The target is a DUF3887 domain-containing protein from Chryseobacterium. Its binding site combines an exposed β-strand edge with neighboring helices that carry both hydrophobic and charged side chains.

Target sequence: MKKYLLILFSIFLLSCSYDKIYENRESDKQDAQKVINKFYFLVKEDNNKKEVFKLFSDRFFKEVGKERFEQILDKTDNDFGKVKDYELTDSWTQIIKGSNPISKYKLSYLVTRDSTQTKEYFRLQKENDSIKIISYRLDFDIIPKK

Starting binder, a 76-residue minibinder: PEELLEVAKEVVRDLAPGAEIIDEEYDEERGEFWFKLSDGAKVKAIVEYKDNIYDVNVYFWKNGALFFRVRIPVYN

Computed backbone of the complex, before any changes:
């Protein structure tokens, strides 16, 4: 009885030892940066919305909708100006290899626009060998309209 | 609490131009406002007031695919 429990426990440990976790590797950060570099390159021009949308997961648009996201991008440009420059300020990456592989990326940027700066945050995940944006966050101050 | 709701509604209206808020609920256990928009979207908002700033976090529903943190300073 106890011999079989040790065997089951050992099998469990072997399964856990097959999963490998890599955090914050420079190459993983750079892979995600390539996607975000393309995002900012495309949003600087008014007529690139379809190409911008290709950087995002299909699930992003099932929740948000392409029309609403387009309106948000246009509103951001109208309220704060177009993107002039962007700088990575923080990053986190986690790659899990094994039976259930997962690639997760979080990148934070300080974005310089015409007369202001915004803080913009991206979560990305690898889907079918492509890194896709699954979450976009925009932090800004609003002055109430008078 | 009524003040926090009105702040949340104003932020949601600003972030969803062309849609109207047609339903609203408060999840007291989680401290979360929930809105239903006229185009079918569901939006969550969490509003805090501290140090003369309304800190509003707005999530377009399910996995937080699109969200905003909006800070609204109080003018004197």
């Amino acid at each position: 009885m106890k011999k079989y429990l040790l065997i089951l426990f050992s099998i469990f440990l072997l399964s856990c030892s097959y999963d490998k976790i890599y955090e914050n590797r420079e190459s993983d950060k750079q892979d995600a940066q390539k996607v975000i570099n393309k995002f900012y390159f495309l949003v600087k021009e008014d007529n690139n919305k379809k190409e911008v949308f290709k950087l995002f997961s299909d699930r992003f648009f099932k929740e948000v909708g392409k029309e609403r996201f387009e309106q948000i991008l246009d509103k951001t440009d109208n309220d704060f100006g177009k993107v002039k420059d962007y700088e990575l300020t923080d990053s986190w990456t986690q790659i899990i290899k094994g039976s259930n592989p997962i690639s997760k990326y979080k990148l934070s940027y300080l974005v310089t626009r015409d007369s202001t700066q915004t803080k913009e945050y991206f979560r990305l995940q690898k889907e079918n060998d492509s890194i896709k944006i699954i979450s976009y966050r925009l932090d800004f101050d609003i002055i109430p309209k008078k | 609490p009524e003040e926090l709701l009105e702040v949340a509604k104003e932020v949601v209206r600003d972030l969803a131009p062309g849609a109207e808020i047609i339903d609203e609920e408060y999840d007291e256990e989680r401290g979360e406002f929930w809105f239903k928009l006229s185009d079918g979207a569901k939006v969550k908002a969490i509003v805090e007031y501290k140090d003369n700033i309304y800190d509003v976090n707005v999530y377009f529903w399910k996995n937080g695919a699109l969200f905003f943190r909006v800070r609204i300073p109080v003018y004197n």

The binder's fifth strand pairs with the target's backbone from Tyr136 to Ile142, while its first helix and its loops meet the target's helices. All structures and outcomes here are computed predictions, not measurements, and real binding may differ. Each trial modifies the baseline, meaning the best design so far.

## Trial 1

What does D39N+F68L do to the starting design?

Result: Predicted affinity decreases sharply. In the baseline, binder loop residue Asp39 forms a salt bridge with target Arg68, and binder Phe68 packs against target Ile72 and Leu138. The variant cannot be placed reliably, and the lost charge, the smaller side chain or both could be responsible.

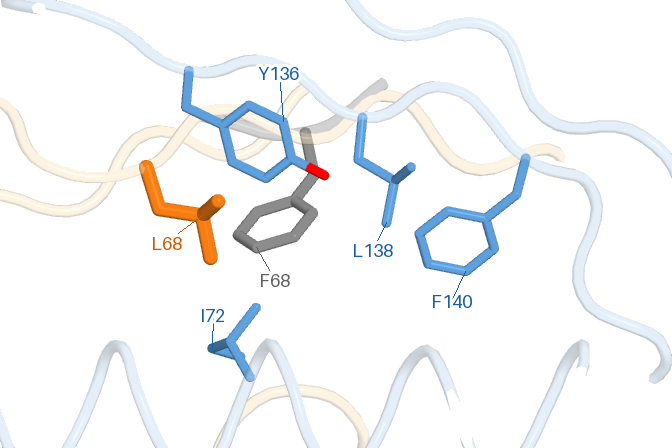
F68L overlaid on the earlier pose, with the old side chain gray, the new one orange, and target Ile72, Tyr136, Leu138 and Phe140 blue. The close-ups each come from a single predicted structure, whose polar contacts are dashed; the discussion ignores those that don't recur across predictions.

## Trial 2

How does D14Q, in the binder's first helix, fare?

Result: It ranks worse. Asp14 pairs with target Lys75 but also lies near the negative target Asp79. Glutamine removes both attraction and repulsion, perhaps with little in return, though its pose is too uncertain to tell.

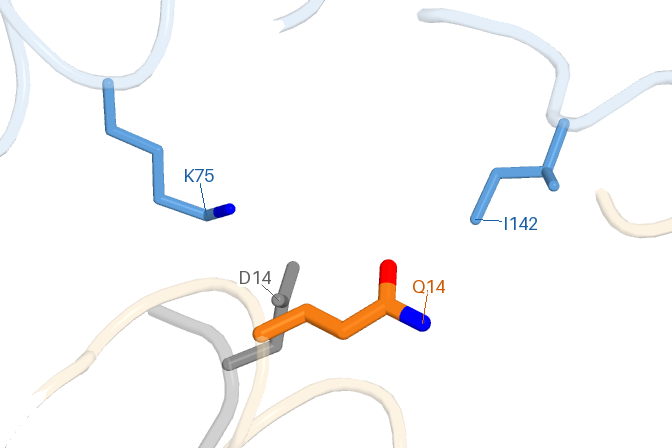
D14Q beside target Lys75 and Ile142.

## Trial 3

What follows from K62P, in the loop before the binder's fifth strand?

Result: Predicted affinity is essentially unchanged, and the baseline stays. Lys62 has no consistent target partner, and proline only grazes target Glu63, so little seems to be at stake.

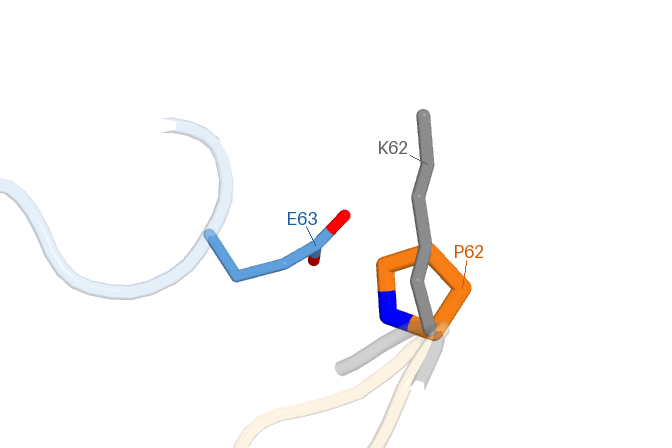
K62P near target Glu63.

## Trial 4

What is the effect of A41Q, in the binder's third strand?

Result: The variant is predicted to bind worse. Ala41 just reaches target Arg68. The longer glutamine may crowd this spot, but there is no dependable pose to confirm that.

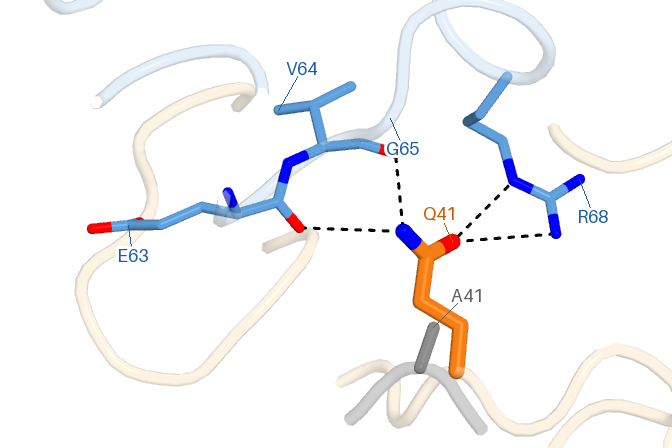
A41Q with target Glu63, Val64, Gly65 and Arg68.

## Trial 5

How does P73M, late in the binder's fifth strand, compare?

Result: It ranks far worse. Pro73 makes only glancing contact with target Ile142, and the variant's placement is uncertain. The contacts do not explain so large a loss.

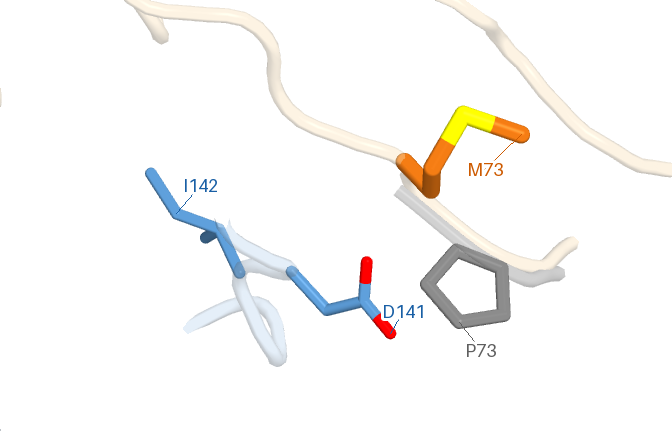
P73M overlaid on the earlier pose, with target Asp141 and Ile142.

## Trial 6

What happens with D14Y in the binder's first helix?

Result: Predicted affinity increases, and D14Y joins the baseline. Tyrosine gives up the salt bridge to target Lys75, instead packing against target Lys75, Phe140 and Ile142 and hydrogen bonding to target Asp79. Binder Leu15 also gains contact with target Phe140. Since glutamine removed the same charge and ranked worse, the benefit probably comes from the ring and its hydroxyl.

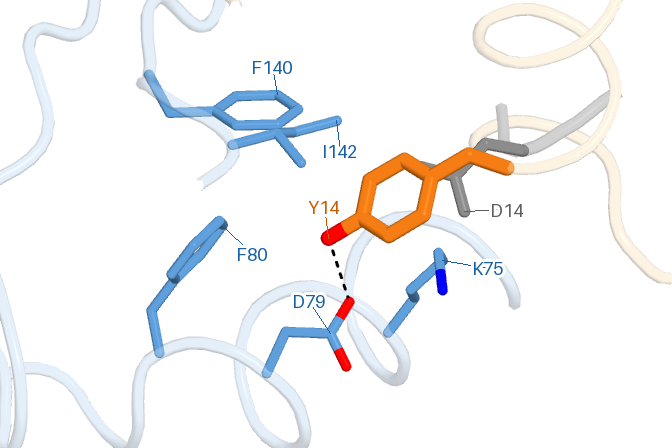
D14Y among target Lys75, Asp79, Phe80, Phe140 and Ile142.

## Trial 7

Where does the binder loop mutation A16L rank?

Result: It ranks about level and is not kept. Alanine skims target Arg68, whereas leucine rests against target Arg68 and Ile72. Binder Tyr14 and Leu66 gain contacts too, showing that added contact need not raise predicted affinity.

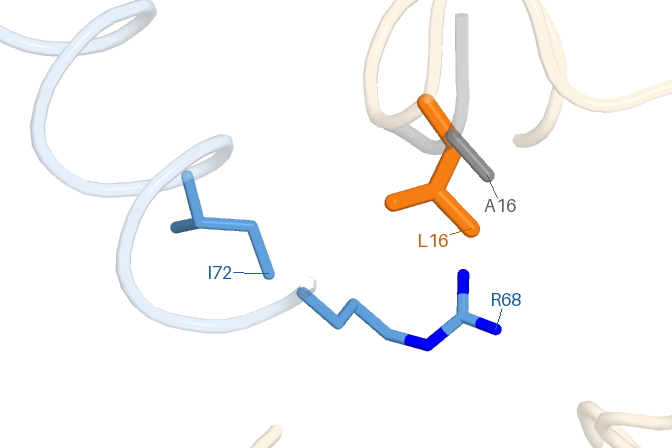
A16L beside target Arg68 and Ile72.

## Trial 8

What does the binder loop mutation D39H do?

Result: Predicted affinity decreases, and the complex is no longer modelled with confidence. Histidine is mostly neutral, so loss of the salt bridge from binder Asp39 to target Arg68 is a likely cause.

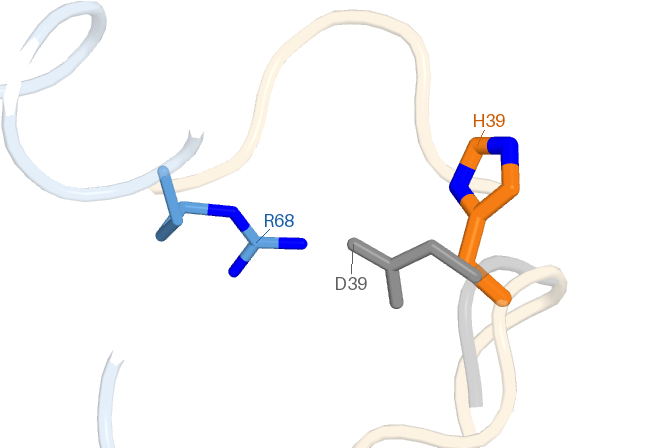
D39H with target Arg68.

## Trial 9

How does F67S, in the binder's fifth strand, fare?

Result: It is predicted to bind far better and becomes the baseline. Backbone pairing with target Tyr136 and Leu138 persists, but where phenylalanine lay against target Arg137, serine hydrogen bonds to it. Binder Asn57 now bonds to that arginine too, and binder Arg69 no longer holds a like charge close to it. A small polar residue seems to give the target's charged group more suitable surroundings.

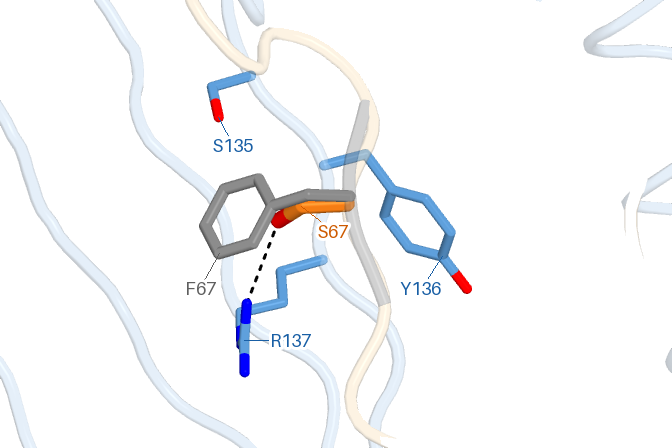
F67S with target Ser135, Tyr136 and Arg137.

## Trial 10

What comes of G64S+F68Y, in the binder's loop and fifth strand?

Result: The pair ranks worse. Like glycine, Ser64 only brushes target Glu63 and Ser135. Binder Tyr68 keeps phenylalanine's contact with target Leu138 but loses target Ile72, and binder Phe60 leaves target Arg68. A hydroxyl may suit this hydrophobic patch poorly, although neither mutation is tested alone.

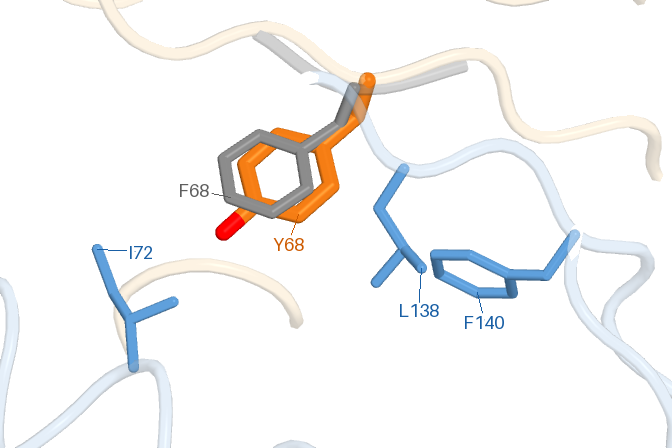
F68Y with target Ile72, Leu138 and Phe140.

## Trial 11

How does A65L+R71T, in the same loop and strand, compare?

Result: Predicted affinity increases, and both mutations are carried forward. Leu65 retains alanine's packing against target Phe60 and Glu63 and also reaches target Arg59, while the binder loop gains backbone hydrogen bonds to target Glu63. Binder Thr71 preserves the strand pairing but trades arginine's salt bridge with target Asp141 for simple packing. Either mutation could account for the gain.

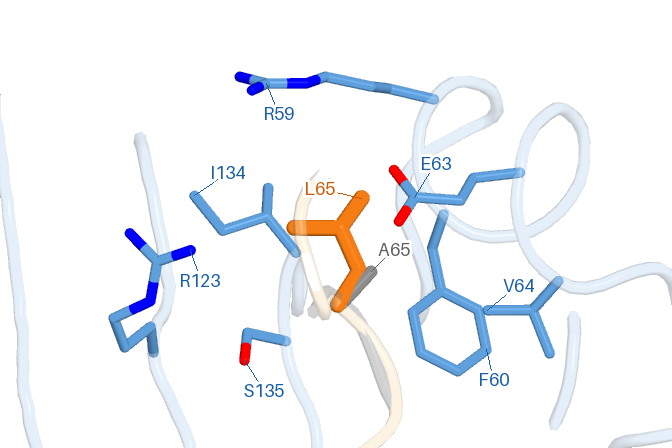
A65L with target Arg59, Phe60, Glu63, Val64, Arg123, Ile134 and Ser135.

## Trial 12

What is the effect of A41P in the binder's third strand?

Result: This design is predicted to bind worse. Alanine's faint contact with target Arg68 disappears, and binder Leu66 also loses that partner, though other contacts form. Proline lacks a backbone NH and may distort the strand.

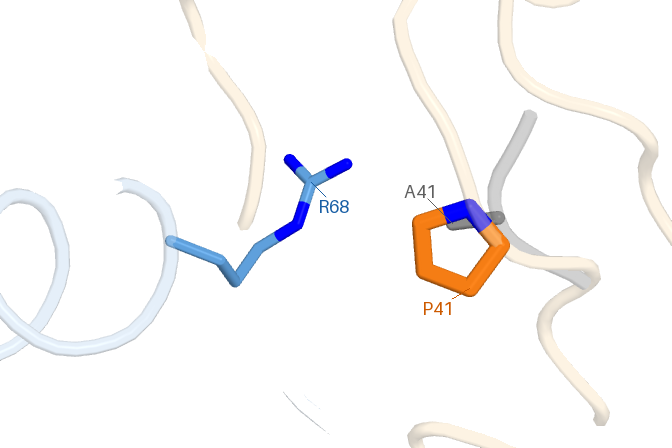
A41P near target Arg68.

## Trial 13

What happens with the binder loop mutation W61G?

Result: It ranks better and enters the baseline. Both tryptophan and glycine scarcely meet target Glu63. Elsewhere, binder Leu66 gains packing against target Phe60, while binder Pro17 and Lys62 lose contacts. Glycine may let the loop settle differently, but the contacts offer no clear explanation.

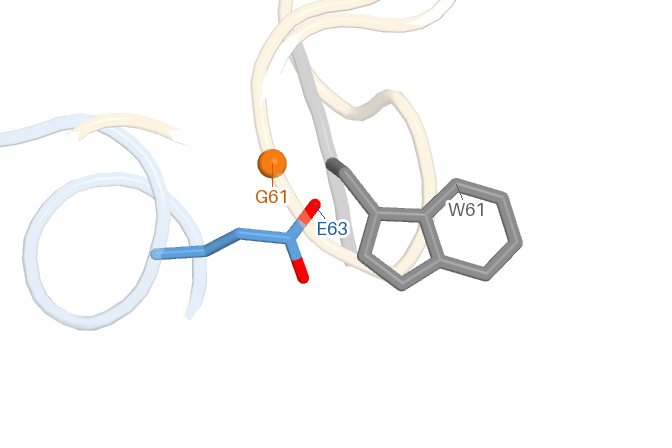
W61G near target Glu63.

## Trial 14

How do the binder loop mutations D39N+L65K fare?

Result: Predicted affinity decreases. Asn39 reduces the salt bridge with target Arg68 to a hydrogen bond. Lys65 packs much as leucine does but brings a positive charge near target Arg59. Both could contribute, and the result for D39H supports a role for the lost salt bridge.

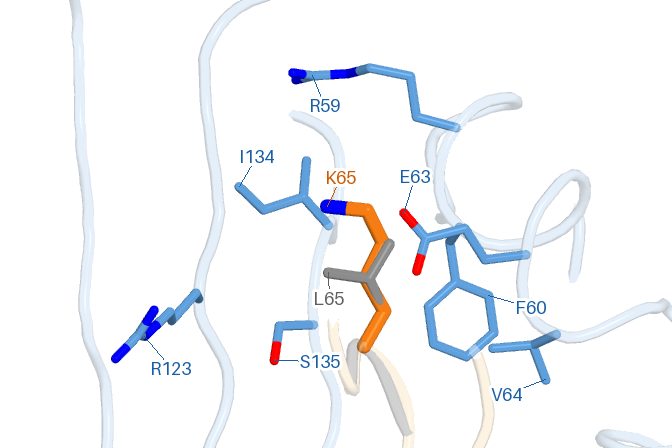
L65K with target Arg59, Phe60, Glu63, Val64, Arg123, Ile134 and Ser135.

## Trial 15

What does L65A, restoring the binder's original alanine, do?

Result: Predicted affinity holds about steady, and the baseline keeps Leu65. Alanine loses target Arg59 but retains packing against target Phe60 and Glu63 and the backbone bond to target Tyr136. This hints that R71T drove the gain in trial 11, although W61G has since altered the loop.

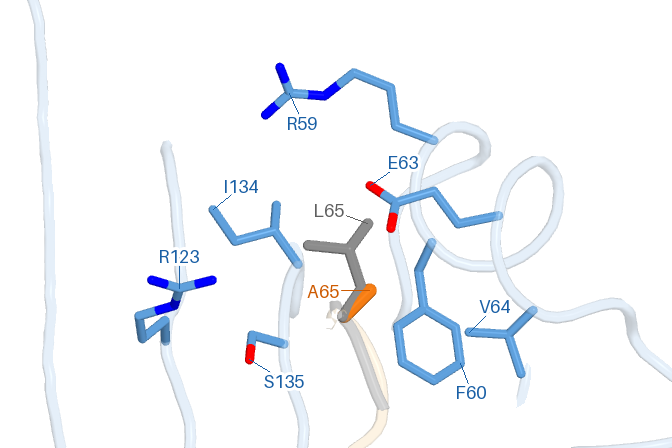
L65A with target Arg59, Phe60, Glu63, Val64, Arg123, Ile134 and Ser135.

## Trial 16

Where does S67M+F68T, in the binder's fifth strand, rank?

Result: It ranks worse. Met67 keeps the backbone pairing but replaces serine's hydrogen bond to target Arg137 with packing. Thr68 hardly reaches target Ile72 and Leu138, which phenylalanine covers. Both losses are plausible causes, and this trial cannot separate them.

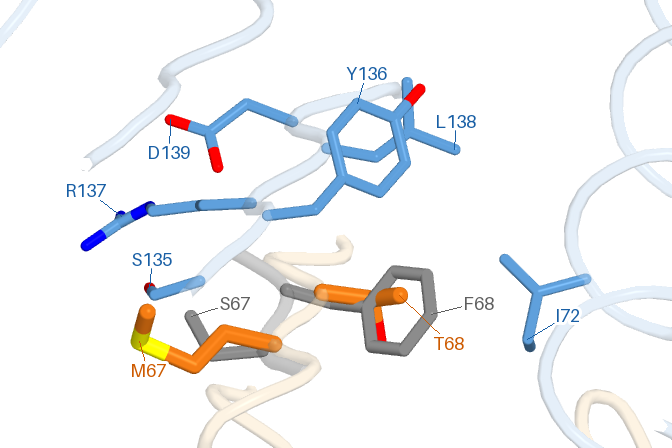
S67M+F68T with target Ile72, Ser135, Tyr136, Arg137, Leu138 and Asp139.

## The final design

The best design carries D14Y+W61G+A65L+F67S+R71T. It is predicted to bind far better than the start, with a confidently modelled interface.

Final sequence: PEELLEVAKEVVRYLAPGAEIIDEEYDEERGEFWFKLSDGAKVKAIVEYKDNIYDVNVYFGKNGLLSFRVTIPVYN

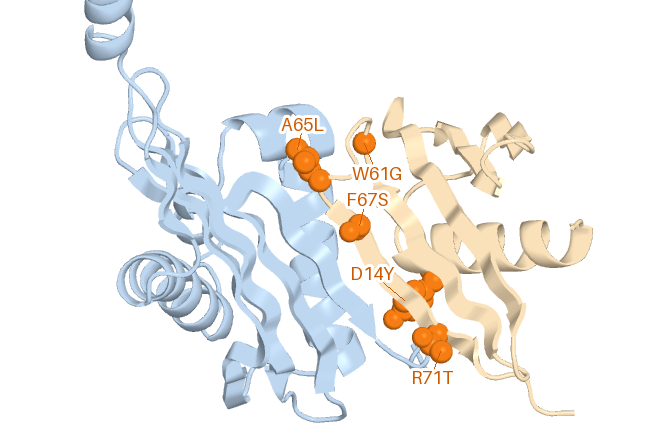
The final complex, with the target pale blue, the binder pale orange and side chains that differ from the start as orange spheres.

The predictions favor a binder whose backbone at positions 65, 67, 69 and 71 pairs with the target from Tyr136 to Ile142. Along that stretch, they favor a small polar residue at 67 to hydrogen bond with target Arg137, and phenylalanine at 68 against target Ile72 and Leu138. Every replacement of binder Phe68 ranks worse, though always alongside another mutation. Alanine and leucine both serve at binder position 65, and threonine serves at 71 without a salt bridge.

Around the strand, the preferred binder has tyrosine at 14 to meet target Lys75, Asp79 and Phe140, a negative charge at 39 for target Arg68, and glycine rather than tryptophan at 61. The predictions argue against neutralizing binder Asp39, placing a bulky hydrophobic residue at 67, exchanging binder Ala41 for glutamine or proline, and replacing binder Pro73 with methionine.